A threonine near the end of an alanine-rich helix offered a binder both its side chain and its backbone at this site on 5-carboxymethyl-2-hydroxymuconate isomerase from Pseudomonadota. A second helix, bearing histidines, and a short loop lay alongside.

Target sequence: MPHLTIEYSNNLGTTLAPALLHAANEALMHTGQFQEADIKSRAIGFDHFAIGTADKARAFVAAKLSILGGRTAGTKREIAQALLAALETAIAADGLELQTSVEILDIDRDSYAKSHRQG

Starting nanobody (VHH): EVQLVESGGGLVQPGRSLTLSCAASGFTIDDSAVGWYRQAPGKQRELVAAIVFSYTYYADSVKGRFTISRDNAKNSIYLQMNSLRPEDTALYYCAAYSPETQKRYWGQGTQVTVSS

This is the structural model for those sequences.
Amino acid sequence: MPHLTIEYSNNLGTTLAPALLHAANEALMHTGQFQEADIKSRAIGFDHFAIGTADKARAFVAAKLSILGGRTAGTKREIAQALLAALETAIAADGLELQTSVEILDIDRDSYAKSHRQG
Amino acid sequence: EVQLVESGGGLVQPGRSLTLSCAASGFTIDDSAVGWYRQAPGKQRELVAAIVFSYTYYADSVKGRFTISRDNAKNSIYLQMNSLRPEDTALYYCAAYSPETQKRYWGQGTQVTVSS
């Protein structure tokens, strides 16, 4: 932990994933909540997606951050807001109705296992 | 009424410098995520530089040449552009995202043309 997953619609551009990942990791570092090497982020763009039923140019970016439980709702809101601001700033696309969202998911400490090899 | 107004664009020779300014009104930028973006003809709009909290981002194509800054007292954002190249020719926009309103605000853009 933390594990960040970013899913997005591919109509947002071909270079989006590196920009999202960089901005997101920097925002997570800024929160002071995480060790640098523990942040593991990934992004996937979808060629096939649907947003509602209308025939409109629409896009999404959906981020889920899994972190060990025990933080307050206020702290989680601050993390989510920092991450949202970073993601929004990384998206340069215009002319699409865009929804960007961030969700914080608690990992149950009693069922979490991790291994670290120094290499 | 929220407005972002860019200025400082123009025609310059390669190797010269320009400073772009973006004045915000109707909201305070001091807690906003701010950035400069550009769009060349026939190209997609791209992020050039941004400030989010205490960190700054630069596109690889402008690292070492461009500097973004924020002046909270003047409620303004700047882009110092040094060593300009013809490839920097574009319409430059500033934008700000407010976590309070959860909205992004865009300026109208200022043209930068780098040509002999």

All structures and binding effects described here were computed, not measured. Residues are numbered sequentially along each chain, not by an antibody scheme.

In the starting model, that threonine, target Thr89, lay against binder Val52 and made a backbone hydrogen bond with framework Tyr37. Binder Arg45 formed a salt bridge with target Asp94, CDR2 spanned both helices, and CDR3 gathered around target Glu88. Each round was built on and compared with the best design so far, called the reference.

## Round 1

Binder arginine 104 was changed to lysine in CDR3. The arginine had packed against target Glu88, formed a salt bridge with it, and hydrogen-bonded to the backbones of Glu88 and Ile91. The predicted call was better binding, and this variant became the reference.

Lysine kept the packing and backbone bonds without the salt bridge, which therefore seemed dispensable. Elsewhere, binder Tyr55 gained packing and a hydrogen bond with target His22, possibly contributing to the gain.

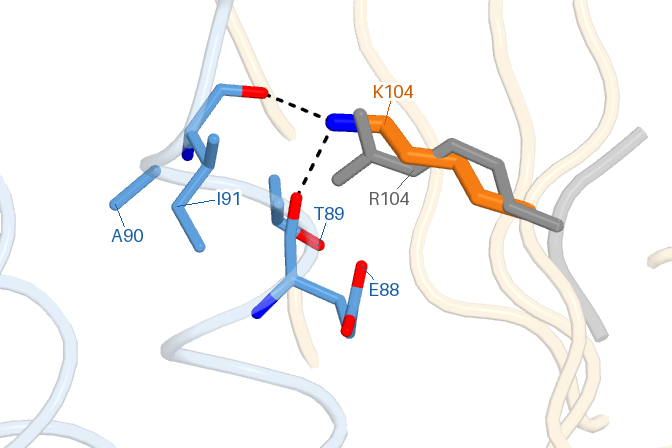
Arginine 104 to lysine beside target Glu88 and Ile91, with the old side chain gray, the new one orange and target residues blue. In every panel, a dashed line is a polar contact in that particular model; the text goes by what most predictions agree on, which may be fewer bonds.

## Round 2

Binder alanine 50 was changed to isoleucine, phenylalanine 53 to serine and tyrosine 55 to phenylalanine in CDR2, with tyrosine 97 to proline in CDR3. On the target, Ala50 had grazed Thr89, Phe53 had met His30 and Ala82, Tyr55 had engaged His22 and Glu26, and Tyr97 had covered Leu84, Ala85 and Glu88. Our model estimated that these changes greatly diminished binding.

No reliable complex emerged. Removing two packed rings was a plausible cause, although no change was isolated.

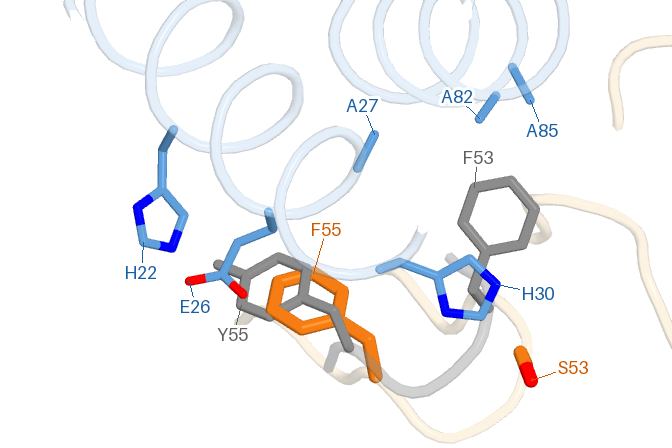
Tyrosine 55 to phenylalanine and phenylalanine 53 to serine, overlaid on the earlier pose near target His22, Glu26, His30 and Ala82.

## Round 3

Alanine 33 to leucine and valine 34 to asparagine in CDR1 accompanied phenylalanine 53 to serine and serine 54 to leucine. Of these binder residues, only Phe53 had packed firmly, against target His30 and Ala82. The variant was predicted to be far less able to bind.

It could not be placed with confidence. Losing the ring at 53, or crowding from the leucines, may have been responsible.

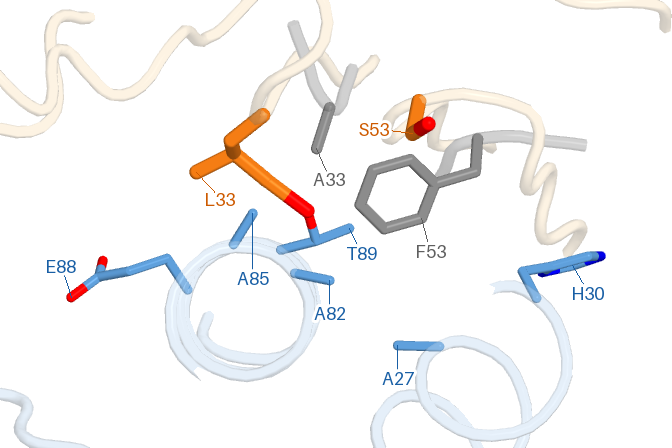
Alanine 33 to leucine and phenylalanine 53 to serine near target His30, Ala82, Ala85 and Thr89.

## Round 4

Four changes were made to the binder: valine 34 to phenylalanine, alanine 50 to glycine, serine 54 to glycine and tyrosine 97 to leucine. The first two positions had skimmed target Thr89 and the third His30, while Tyr97 had covered Leu84, Ala85 and Glu88. The computed outcome for binding was a decline.

Leu97 retained target Ala85 and Glu88 but not Leu84. Binder Phe53 and Tyr55 lost their histidine contacts, and these losses apparently outweighed new packing by Leu47 on target Thr89 and Val52 on Ala85.

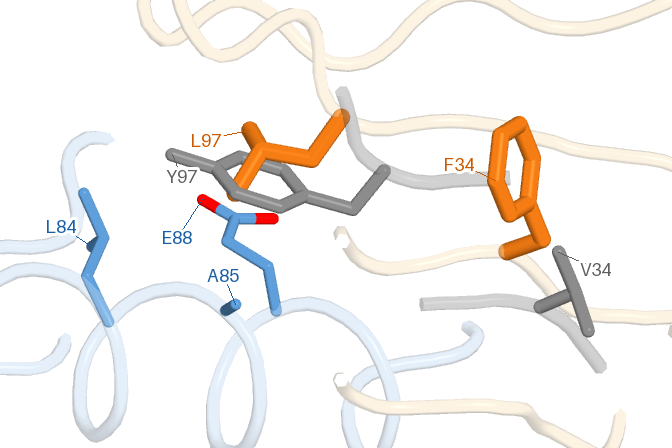
Tyrosine 97 to leucine and valine 34 to phenylalanine, with target Leu84, Ala85 and Glu88.

## Round 5

Binder phenylalanine 53 and serine 54 were each changed to threonine, tyrosine 55 to alanine and tyrosine 97 to phenylalanine. The old CDR2 residues had lined target His22, Glu26, His30 and Ala82, and Tyr97 had occupied its patch around Ala85. In silico, the combination was expected to lower affinity.

Phe97 preserved the tyrosine's contacts and Thr54 hydrogen-bonded to target His30, but Thr53 and Ala55 only brushed that histidine, and Lys104 stopped packing against target Glu88. The missing CDR2 rings seemed the likeliest cost.

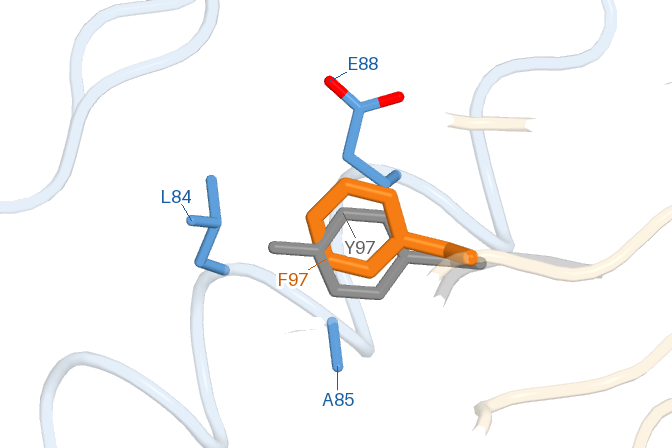
Tyrosine 97 to phenylalanine against target Leu84, Ala85 and Glu88.

## Round 6

Binder tyrosine 97, which had rested on target Leu84, Ala85 and Glu88, was changed to valine alone. The predicted call was much worse binding.

The model found no dependable pose. A short, branched side chain probably could not span the helix surface that the ring had covered, suggesting that hydrophobicity alone was insufficient here.

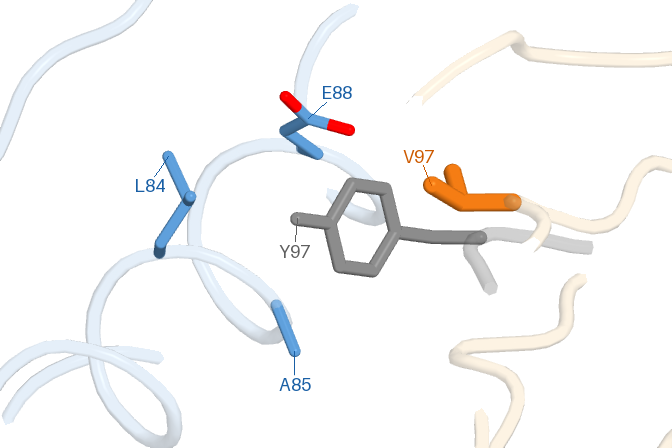
Tyrosine 97 to valine beside target Leu84, Ala85 and Glu88.

## Round 7

Binder valine 52 was changed to histidine, serine 54 to glutamine, tyrosine 55 to asparagine and tyrosine 97 to isoleucine. Val52 had sat on target Ala86 and Thr89, Ser54 near His30, and the tyrosines on opposite helices. Our model estimated that the set sharply diminished binding.

No trustworthy contacts were obtained. Isoleucine branches near the backbone like valine and may have shared its shortcoming at 97, though the polar CDR2 replacements could also have hurt.

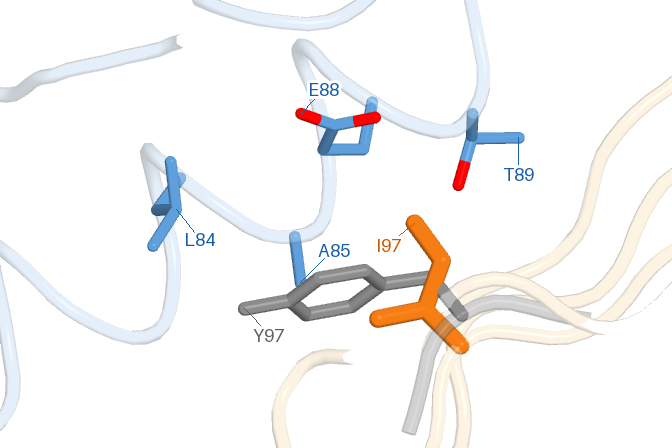
Tyrosine 97 to isoleucine near target Leu84, Ala85, Glu88 and Thr89.

## Round 8

Binder valine 52, previously against target Ala86 and Thr89, was changed to phenylalanine. This was predicted to leave the nanobody less able to bind.

The ring kept target Ala86 and reached Ala27 but left Thr89, which binder Leu47 now touched. Binder Tyr55 lost target His22, and Lys104 lost its packing with Glu88. The bulkier residue may have shifted the binder off its seat.

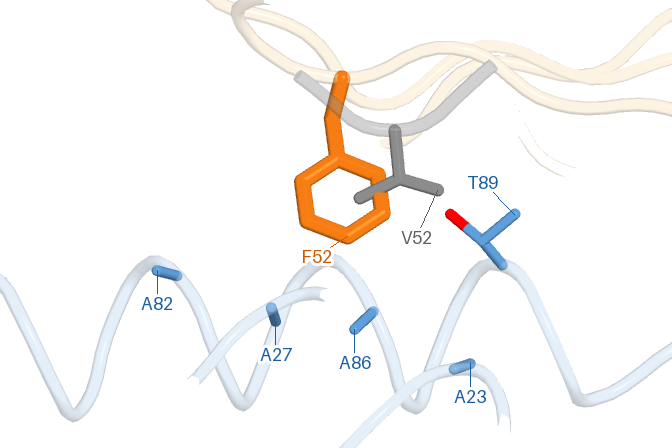
Valine 52 to phenylalanine among target Ala23, Ala27, Ala86 and Thr89.

## Round 9

The binder received valine 34 to isoleucine, serine 54 to threonine, tyrosine 57 to arginine and tyrosine 97 to aspartate. The first two had made only glancing contacts, while Tyr57 in CDR2 had leaned on target His22 and Tyr97 on Leu84, Ala85 and Glu88. The modelled outcome for binding was a steep decline.

The pose was uncertain. Among possible causes, Asp97 would have put a short, negative side chain beside target Glu88.

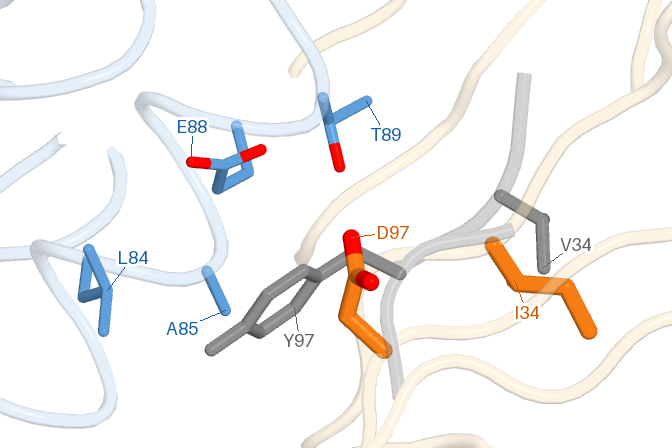
Tyrosine 97 to aspartate and valine 34 to isoleucine, with target Leu84, Ala85, Glu88 and Thr89.

## Round 10

Binder aspartate 30 was changed to serine in CDR1, with proline 99 to valine, glutamate 100 to lysine and lysine 104 to arginine in CDR3. Only Lys104 had made consistent contacts, with target Glu88 and Ile91. In silico, affinity was essentially unaltered, and the reference stood.

Arg104 kept the backbone bonds and restored the salt bridge. Val99 reached target Gln81, Phe53 reached Ala85 and Ser54 bonded to His30, but Tyr55 lost His22. Gains and losses may have cancelled.

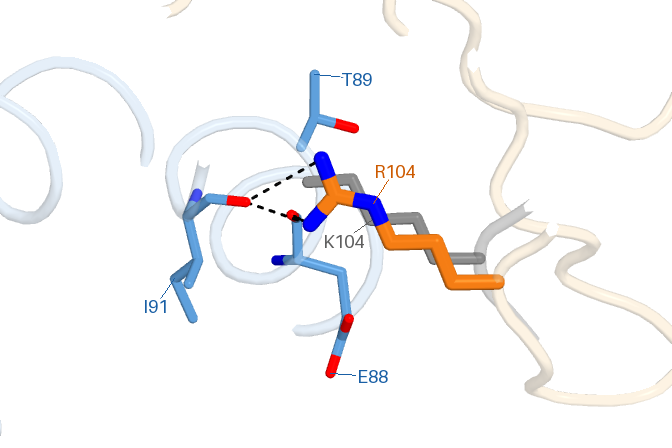
Lysine 104 to arginine beside target Glu88, Thr89 and Ile91.

## Round 11

Binder serine 54, which had scarcely reached target His30, was changed to glutamate. The predicted call was no real difference, and the change was not kept.

The longer side chain packed against His30 and hydrogen-bonded to it. The cost of removing water from a carboxylate may have offset those contacts.

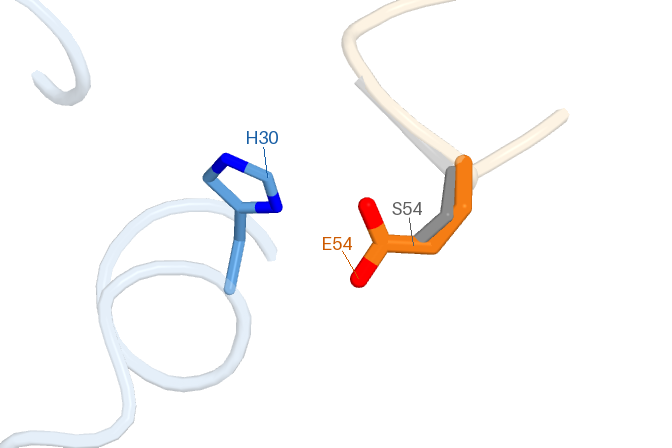
Serine 54 to glutamate beside target His30.

## Round 12

Binder tyrosine 97, lying over target Leu84, Ala85 and Glu88, was changed to histidine. Our model estimated that this diminished binding.

His97 held Leu84 and Ala85 but missed Glu88. Binder Gln102 gained target Gln81, while Trp106 lost Ala92. A smaller, more polar ring seemed only a partial substitute, though a better one than valine.

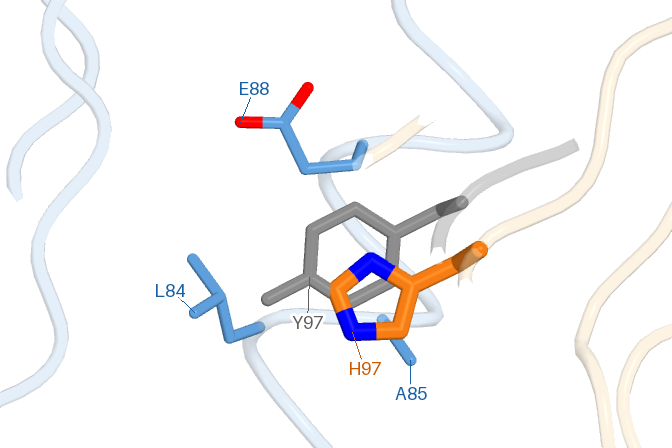
Tyrosine 97 to histidine against target Leu84, Ala85 and Glu88.

## Round 13

Binder alanine 33 was changed to asparagine, valine 52 to isoleucine, serine 54 to glutamate and tyrosine 55 to phenylalanine. On the target, Ala33 had grazed Ala85 and Thr89, Val52 had met Ala86 and Thr89, Ser54 had brushed His30, and Tyr55 had engaged His22 and Glu26. The variant was predicted to be far better able to bind and became the reference.

Asn33 packed against target Thr89, Ile52 added Ala23 to the valine's contacts, and Glu54 engaged His30 as in round 11. Phe55 kept target Glu26 and exchanged His22 for Met29, while Tyr57 gained Ala19 and Tyr97 lost Leu84. Broader nonpolar packing on the histidine-bearing helix plausibly helped. No single change could be credited, and Glu54 alone had been neutral.

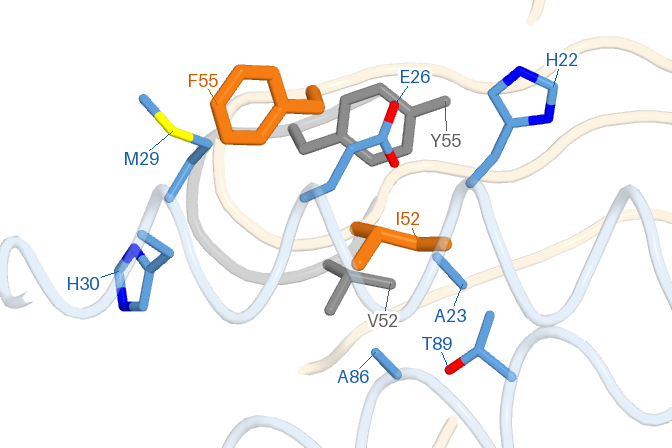
Valine 52 to isoleucine and tyrosine 55 to phenylalanine near target Ala23, Glu26, Met29, Ala86 and Thr89.

## Round 14

One change was made to the binder: valine 34 to leucine, at a position that had only skimmed target Thr89. The computed outcome for binding was about the same, so valine stayed.

Leucine made equally little contact, probably because this position usually points into the nanobody core.

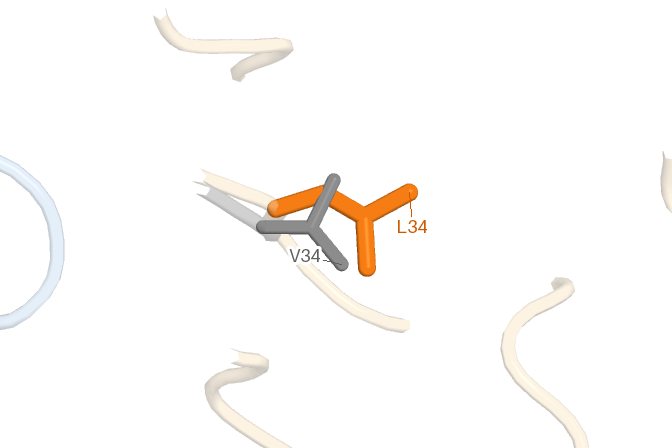
Valine 34 to leucine, with no target residue close enough to draw.

## Round 15

Binder isoleucine 52 was changed to threonine, phenylalanine 53 to tyrosine, phenylalanine 55 to asparagine and tyrosine 97 to alanine. Together they had covered both target helices, including Ala23, Ala27, Met29 and Ala85. In silico, these changes were expected to lower affinity greatly.

No convincing pose remained. Truncating Tyr97 while making CDR2 more polar probably removed too much packing.

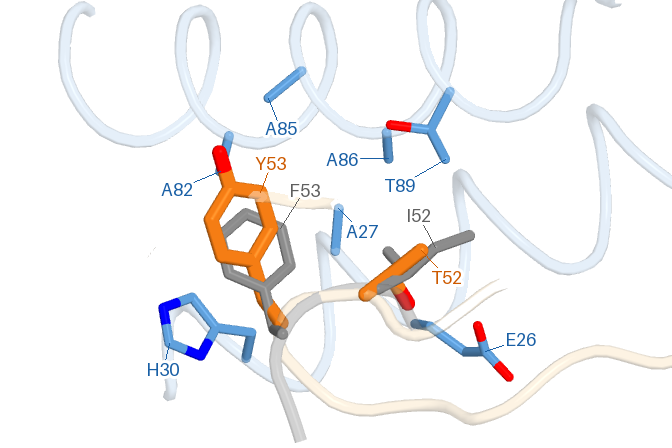
Phenylalanine 53 to tyrosine and isoleucine 52 to threonine, overlaid on the earlier pose near target Ala27, His30, Ala86 and Thr89.

## Round 16

Binder isoleucine 52 was changed to phenylalanine, phenylalanine 53 to methionine, tyrosine 57 to leucine and tyrosine 97 to asparagine. On the target, Ile52 had touched Ala23, Ala86 and Thr89; Phe53 had met Ala27, His30 and Ala82; Tyr57 had met Ala19 and His22; and Tyr97 had covered Ala85 and Glu88. The predicted call was far worse binding.

Phe52 and Met53 packed only against the helix bearing target Ala85, Leu57 met His22, Ala23 and Glu26, and Asn97 hardly reached Glu88. Binder Gln44 gained a hydrogen bond to target Thr15, but Asn33 lost Thr89, Glu54 its bond to His30, and Phe55 its contact with Met29. Poorer bridging of the helices and the missing ring at 97 were likely contributors.

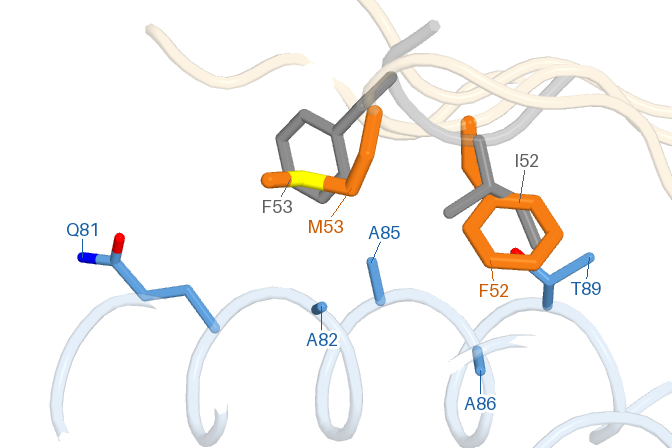
Isoleucine 52 to phenylalanine and phenylalanine 53 to methionine near target Ala82, Ala85, Ala86 and Thr89, with the old binder overlaid on the new pose.

## The resulting design

The best design came from round 13 and carried Asn33, Ile52, Glu54 and Phe55, with Lys104 from round 1. It was predicted to bind far better than the starting nanobody, through a confidently modelled interface.

Final sequence: EVQLVESGGGLVQPGRSLTLSCAASGFTIDDSNVGWYRQAPGKQRELVAAIIFEFTYYADSVKGRFTISRDNAKNSIYLQMNSLRPEDTALYYCAAYSPETQKKYWGQGTQVTVSS

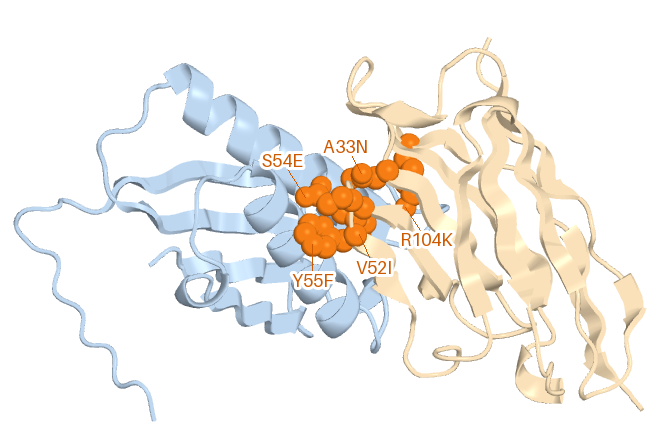
The final complex, with the target pale blue, the binder pale orange and side chains that differ from the start as orange spheres.

The predictions favored a binder that laid nonpolar side chains across both target helices. Isoleucine at 52 and phenylalanine at 53 bridged their alanines, rings at 55 and 57 covered target Met29 and His22, and tyrosine at 97 lay over Ala85 and Glu88. Lysine at 104 bonded to the target backbone at the helix end. Asn33 and Glu54 belonged to the best combination without demonstrated benefit alone, and framework Tyr37, Arg45 and Trp106, never varied, held the stretch from target Thr89 to Asp94.

The predictions argued against replacing Tyr97, especially with a short residue, and against a bulky ring at 52. Removing the rings at 53, 55 or 57 was also disfavored, though tested only in combinations. An extra hydrogen bond or salt bridge did not by itself ensure better predicted binding.